# Reading a nanobody interface with a DegV family protein

The surface this nanobody covers combines a helix face with neighbouring loops and strands, mixing acidic side chains with hydrophobic ones. It belongs to a DegV family protein from a Dehalococcoidia bacterium. Every structure and binding outcome here is computed, and none has been measured.

Target: MAIKVVTDSGADLPAQLAEELGITVVPLYVRFGEEVYRDRVDISEDEFYRRLLHDPVHPSTTQPTPQDFADVYQKLSKEADGIISIHISR

Starting nanobody: EVQLQESGGGLVQAGGSLRLSCAASGSIAGYKFLGWYRQAPGKQREVVAVIKGGGTTIYVDSVKGRFTISRDNAKNTVYLQMNSLKPEDTAVYYCNVRPSYLDPNEEWGKGTLVTVSS

Numbering runs sequentially along each chain, without an antibody scheme. Residues belong to the binder unless marked as the target's. Each candidate is made from the incumbent, the best design so far, and compared with it.

## Candidate 1

Q: K52 in CDR2 rests on target Y49. Y101 in CDR3 hydrogen-bonds to target D39 and lies against target E45, F48 and Y49. What do K52F and Y101I do?

A: They bring a predicted loss. No reliable bound arrangement emerges, so contacts cannot show which mutation is responsible.

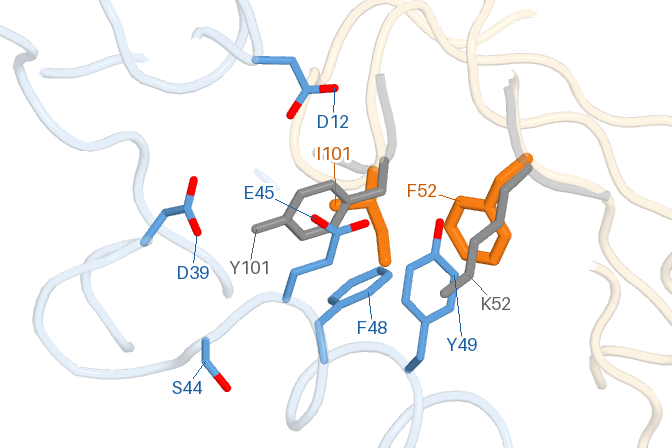
Y101I and K52F are overlaid on the earlier pose near target D39, F48 and Y49, with old side chains gray, new ones orange and target residues blue. The close-ups each come from a single predicted structure, whose polar contacts are dashed; the text counts only contacts that most of the models share.

## Candidate 2

Q: S100 in CDR3 hydrogen-bonds to the backbone of target G10 and touches target D12. How does S100G fare?

A: It is predicted to be harmless but no improvement, and the incumbent stays. Glycine makes no lasting contact, suggesting that serine's contacts contribute little.

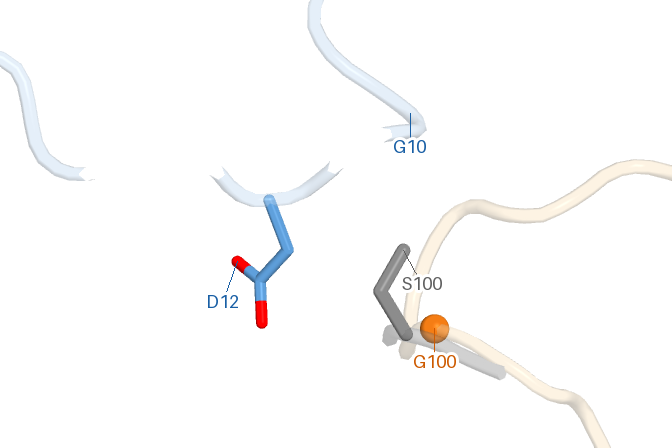
S100G is shown beside target G10 and D12.

## Candidate 3

Q: K52 and Y101 share target Y49. L102 contacts target V30, D39, F48 and T61, bonding to the last through its backbone, while P104 only grazes the target. What follows from K52R, Y101S, L102P and P104V?

A: The candidate is predicted to bind more weakly, and its placement is uncertain. Losing the aromatic ring or constraining CDR3 with proline could contribute.

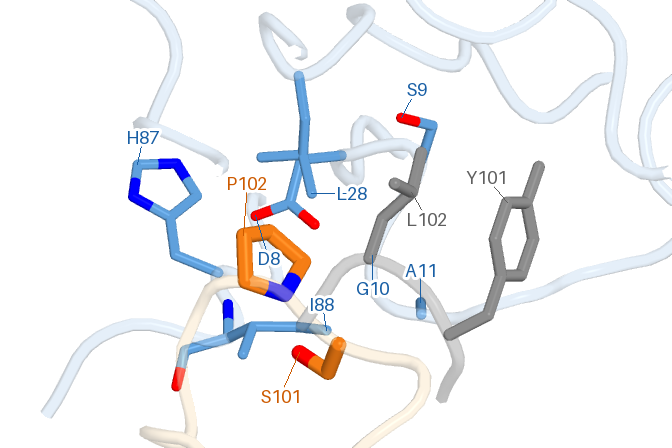
L102P and Y101S are overlaid on the earlier pose near target S9, G10 and L28.

## Candidate 4

Q: S100 still sits against target G10 and D12. What does S100R change?

A: It yields a predicted gain and is carried forward. R100 keeps the bond to the backbone of target G10 and packs against target G10 and D12. Framework residues 44 to 46 gain contacts with target P56, V57 and H58, while L102 loses its backbone bond. A longer, positive side chain plausibly suits this acidic neighbourhood.

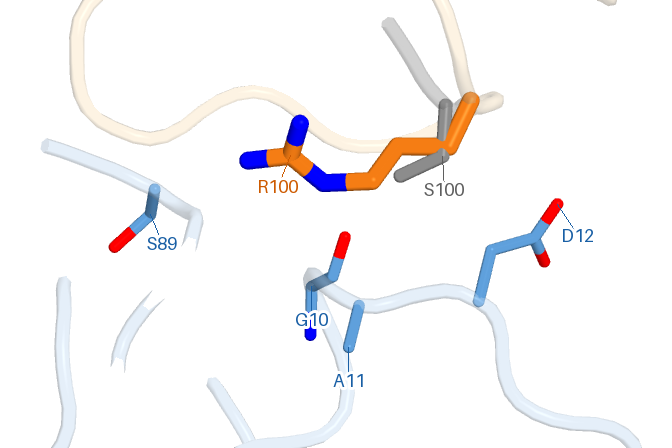
S100R is shown with target G10, A11 and D12.

## Candidate 5

Q: F33 in CDR1 touches target Y49 and L52, and L102 meets target L28, V30, D39 and F48. G53 and P99 have no stable partners. What about F33T, G53R, P99R and L102A?

A: Together they are predicted to boost binding, and all enter the incumbent. T33 hydrogen-bonds to target Y49 and A102 touches target T61, while neither new arginine settles on a partner. R100 trades its bond to target G10 for a salt bridge with target D12, E1 pairs with target R90, and some recent framework contacts disappear. Smaller side chains at 33 and 102 may let the binder seat differently, but no mutation is isolated.

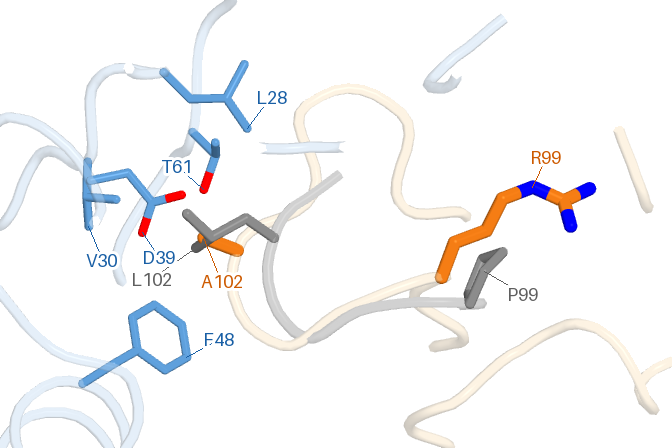
L102A and P99R are shown with target L28, V30, F48 and T61.

## Candidate 6

Q: In CDR2, G55 has no regular contact, and I58 leans on target Y49 and L53. How do G55V and I58E fare?

A: This candidate is predicted to bind more tightly and becomes the incumbent. V55 finds no steady partner, and E58 retains target L53. T33 now packs against target Y49 and V50 against target L52 and L53, although K32 loses its salt bridge to target D12 and V47 leaves target L52. Better packing along the helix may explain the result.

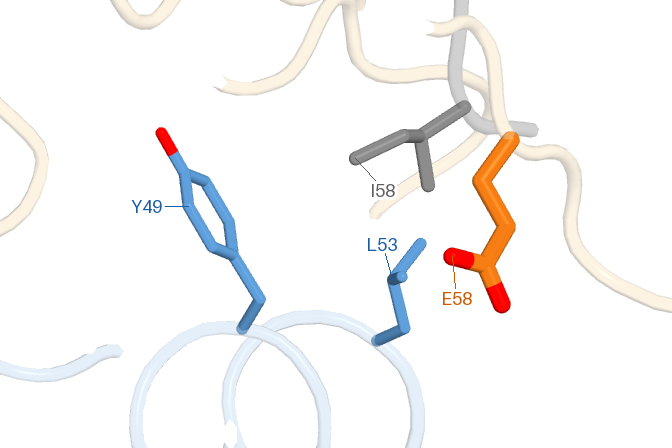
I58E is shown beside target Y49 and L53.

## Candidate 7

Q: R100 now forms salt bridges with target D12 and D39, and Y101 bonds to target D39. A102 touches target T61, and P104 covers target T61 to Q63 and S89. What do R100G, Y101R, A102Y and P104I do?

A: They cause a large predicted loss, with no dependable pose. Removing both the arginine at 100 and the ring at 101 may unseat CDR3.

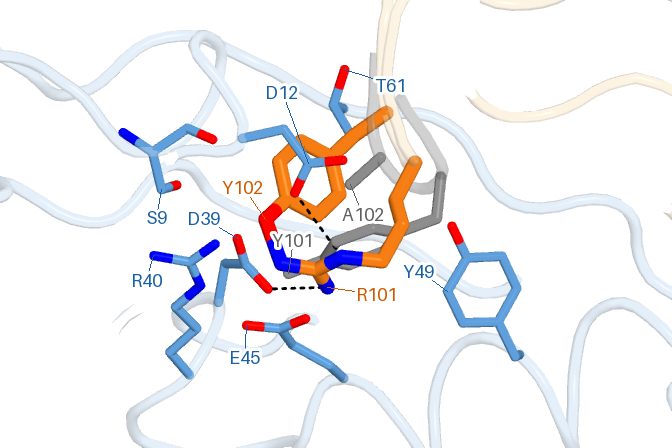
Y101R and A102Y are shown with target D39, E45, Y49 and T61.

## Candidate 8

Q: V50 lies on target L52 and L53, R98 hydrogen-bonds to target H58, and R100 and Y101 share target D39. What comes of V50R, R98F, R100M and Y101R?

A: Predicted binding is far weaker, and the complex is poorly defined. A charge against the leucines could be costly, as could the removal of polar partners.

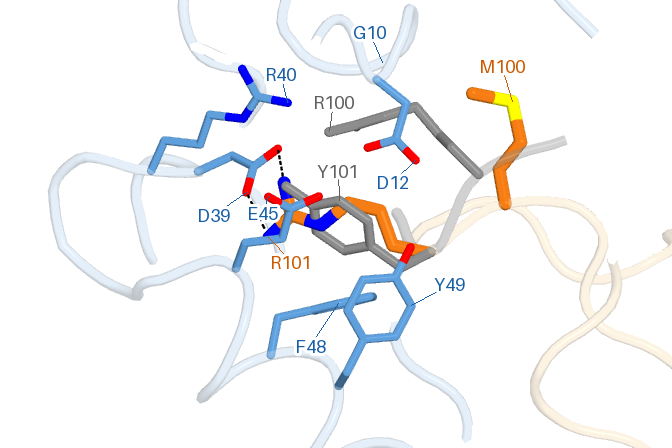
Y101R and R100M are shown with target D12, D39 and F48.

## Candidate 9

Q: In the incumbent, R53 forms salt bridges with target E45 and D46, and E106 hydrogen-bonds to target H58. Y101 meets the target helix, and P104 lies over target T61 to Q63. What about R53N, Y101I, P104Q and E106S?

A: The set is predicted to be very harmful. With no trustworthy pose, the loss of charge pairing and ring packing is only a possible explanation.

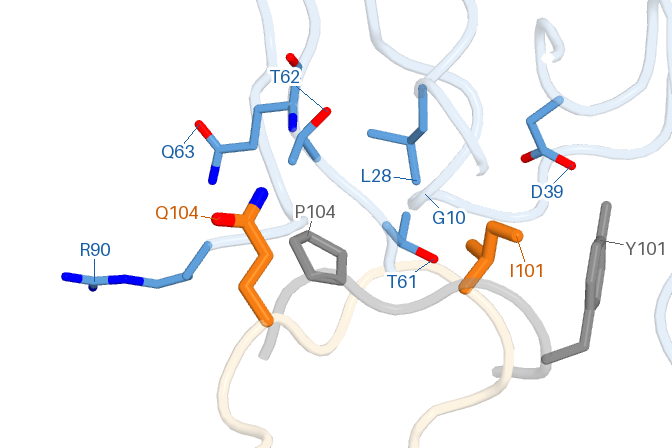
Y101I and P104Q are overlaid on the earlier pose near target D39, T61 and Q63.

## Candidate 10

Q: E58 touches target L53, R98 target H58, R100 target D12 and D39, and A102 target T61. How do E58W, R98L, R100T and A102L fare?

A: They are predicted to diminish binding sharply, leaving no convincing placement. Keeping Y101 is evidently insufficient, perhaps because this acidic surface also favors the arginines.

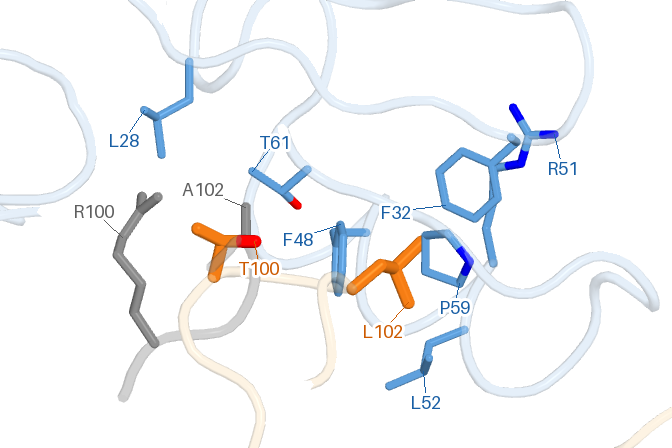
R100T and A102L are overlaid on the earlier pose near target L28, F48 and T61.

## Candidate 11

Q: K52 and Y101 contact target Y49, A102 contacts target T61, and T57 has no consistent partner. What do K52L, T57P, Y101R and A102Y do?

A: The predicted loss is large, and the binder's position is unresolved. Tyrosine may crowd position 102, but the contacts cannot confirm this.

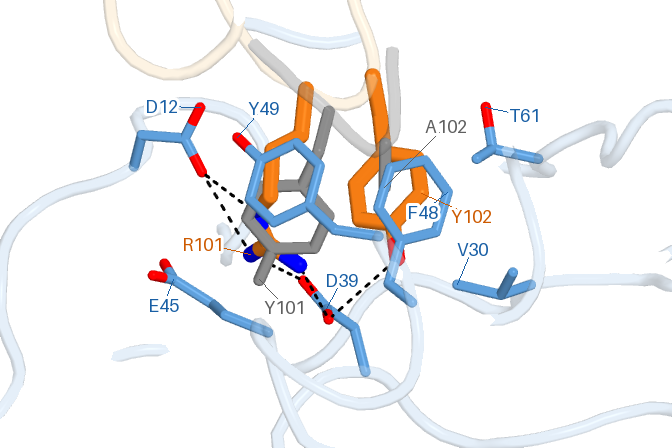
Y101R and A102Y are shown with target V30, D39, F48 and T61.

## Candidate 12

Q: T33, K52 and Y101 gather around target Y49, with A102 on target T61. What follows from T33F, K52I, Y101R and A102L?

A: The candidate is predicted to bind far more weakly. F33 touches target L52, I52 keeps target Y49, and L102 regains broad packing, while V50 leaves the helix. R101 forms salt bridges with target D12, D39 and E45 but approaches positive target R40. That repulsion and the lost hydrogen bonds to target Y49 may outweigh the new pairings.

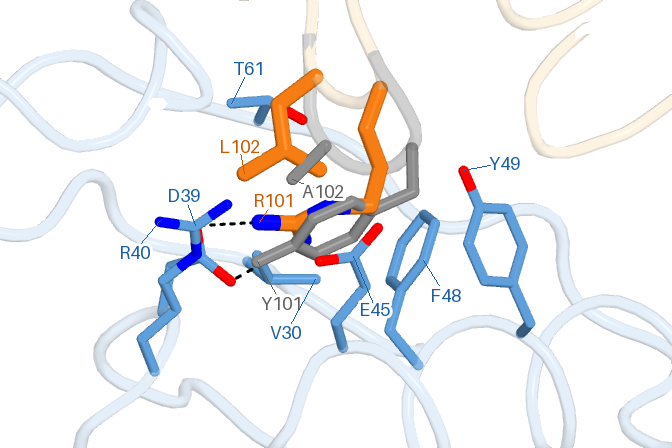
Y101R and A102L are shown with target D39, R40, E45 and F48.

## Candidate 13

Q: Y101 links target D39 to the helix, and P104 rests on target T61 to Q63 and S89. What happens with Y101A and P104K?

A: Predicted binding falls steeply. A101 still touches the helix but loses target D39, K104 reaches only target Q63, and R100 loses its salt bridges. The replaced residues may help position their neighbours.

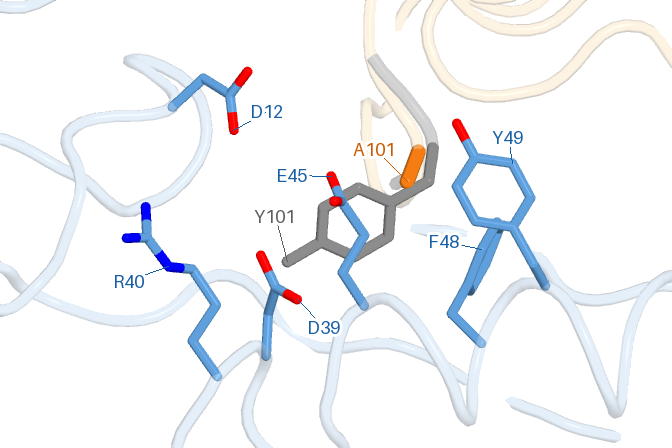
Y101A is shown with target D39, E45, F48 and Y49.

## Candidate 14

Q: K52 lies against target Y49, and the backbone of D103 hydrogen-bonds to target T61. How do K52L and D103T fare?

A: They produce a large predicted loss with no credible pose. These modest original contacts do not readily explain its size.

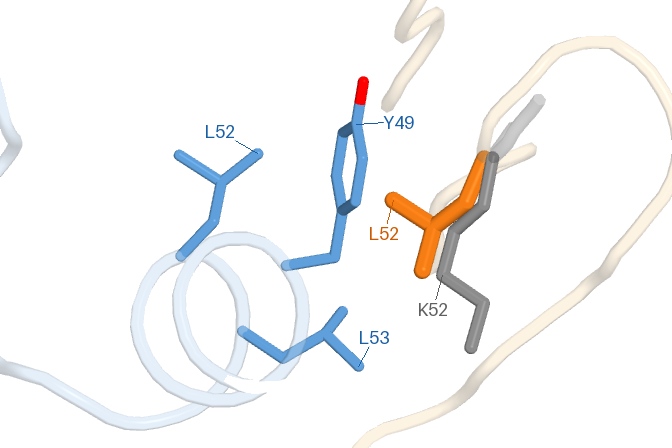
K52L is shown beside target Y49, L52 and L53.

## Candidate 15

Q: K52 touches target Y49, while R100 pairs with target D12 and D39 and bonds to the backbone of target S9. What do K52R and R100K do?

A: Although charge is conserved, they are predicted to be very harmful. R52 adds a salt bridge with target D46, but K100 lacks the one with target D12. V50, R53 and A102 also shed contacts. Side-chain reach and shape seem to matter, though either mutation could be responsible.

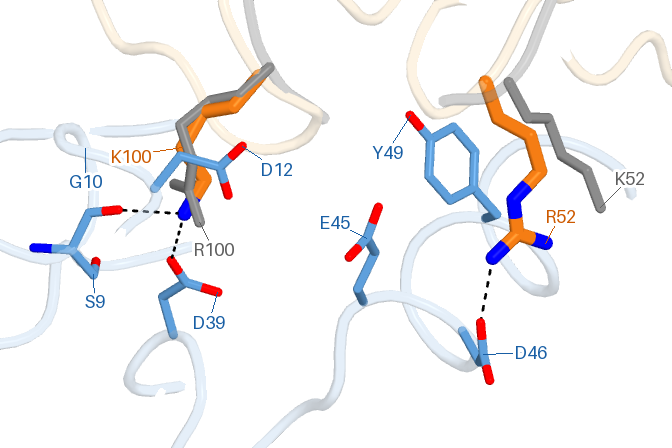
R100K and K52R are shown with target D12, D39, D46 and Y49.

## Candidate 16

Q: G30 has no persistent contact, T33 bonds to target Y49, Y101 bonds to target D39, and A102 touches target T61. What about G30S, T33F, Y101R and A102Y?

A: Binding is predicted to be much weaker, and no clear docking emerges. Added bulk and the loss of the ring at 101 are plausible causes.

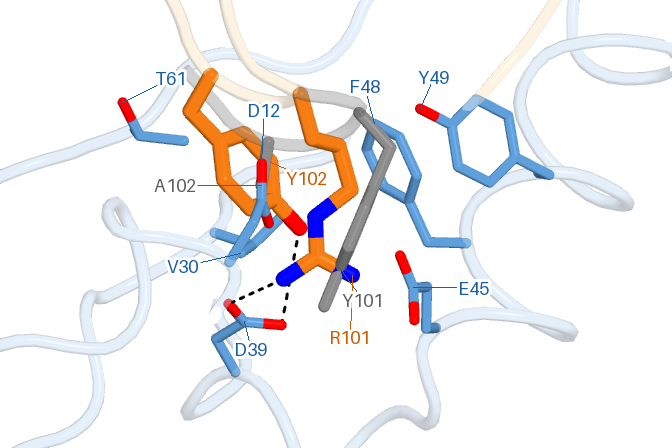
Y101R and A102Y are shown with target D39, F48, Y49 and T61.

## Candidate 17

Q: T33 and Y101 meet target Y49, E58 touches target L53, and E106 bonds to target H58. What comes of T33I, E58H, Y101R and E106Y?

A: A large predicted loss follows. The pose is too uncertain to separate the effects of mutations spread across all the CDRs.

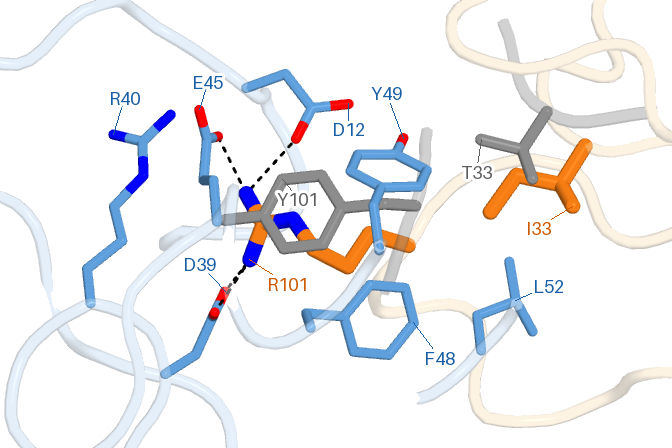
Y101R and T33I are shown with target D39, Y49 and L52.

## Candidate 18

Q: Y101 hydrogen-bonds to target D39 and packs against target D39, E45, F48 and Y49. What does Y101M do alone?

A: It is predicted to diminish binding greatly. M101 touches target D39, I43, S44, E45 and F48, but loses the hydrogen bond and target Y49. R98 and A102 also change partners. A flexible hydrophobic chain apparently cannot replace a rigid ring with a polar tip.

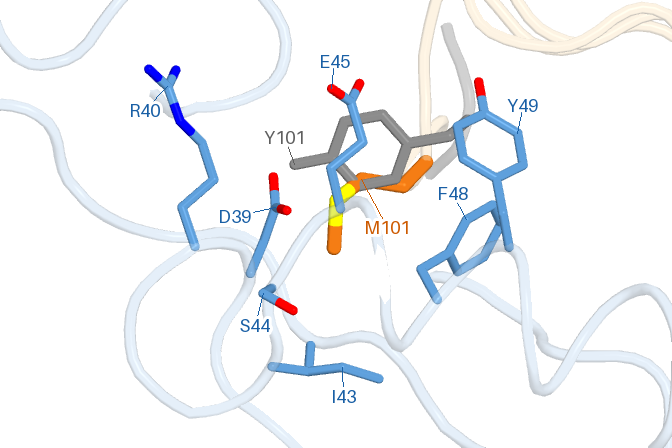
Y101M is shown with target D39, I43, E45 and F48.

## Candidate 19

Q: Y101 again starts between target D39 and the helix. How does Y101N fare?

A: The predicted loss is large. N101 retains target E45, F48 and Y49 but misses target D39, and A102 leaves target T61. Asparagine can hydrogen-bond, yet is probably too short to span this site.

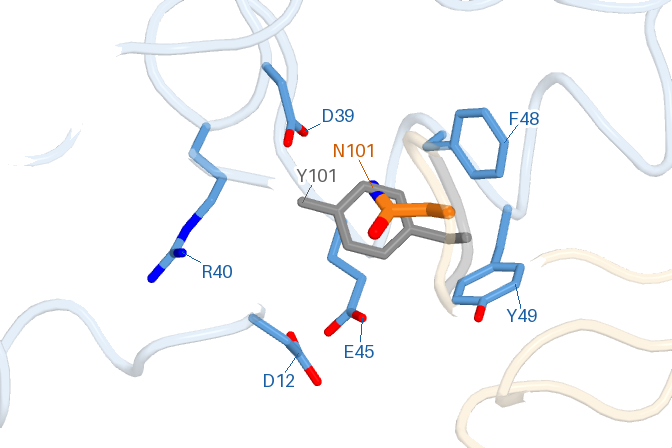
Y101N is shown with target D39, E45, F48 and Y49.

## What this target wants

The best design is candidate 6, carrying F33T, G53R, G55V, I58E, P99R, S100R and L102A. It is predicted to bind far more tightly than the starting nanobody, and its interface is modelled with confidence.

Final nanobody: EVQLQESGGGLVQAGGSLRLSCAASGSIAGYKTLGWYRQAPGKQREVVAVIKRGVTTEYVDSVKGRFTISRDNAKNTVYLQMNSLKPEDTAVYYCNVRRRYADPNEEWGKGTLVTVSS

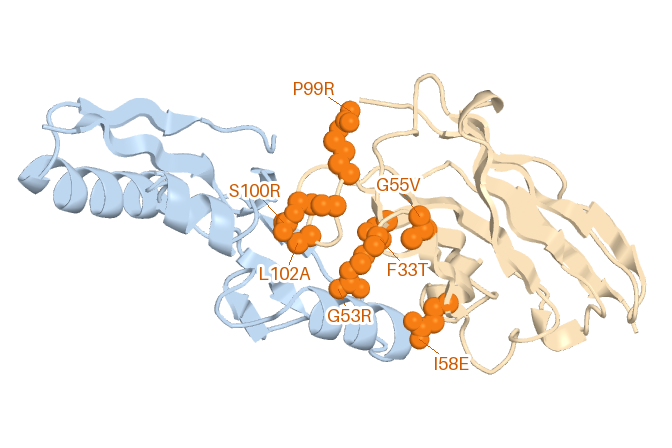
The final complex shows the target in pale blue, the binder in pale orange and the mutated side chains as orange spheres.

The predictions most clearly favor tyrosine at 101, joining a hydrogen bond to target D39 with packing on target E45, F48 and Y49. Beside it they favor arginine at 100, reaching target D12 and D39. Single mutations support both choices.

Other preferences rest on combined mutations and modelled contacts. Target Y49 suits small, polar T33 alongside K52, target E45 and D46 suit positive R53, and target L52 and L53 suit hydrophobic V50. Compact A102, the D103 backbone and P104 fit around target T61, while Y37, R98, E106 and W108 surround target H58.

The predictions argue against replacing Y101 and, less directly, against restoring bulk at 33 and 102 or altering K52 and R100. They favor side chains whose length and shape fit the site, since neither conserved charge nor extra salt bridges ensure that predicted binding holds.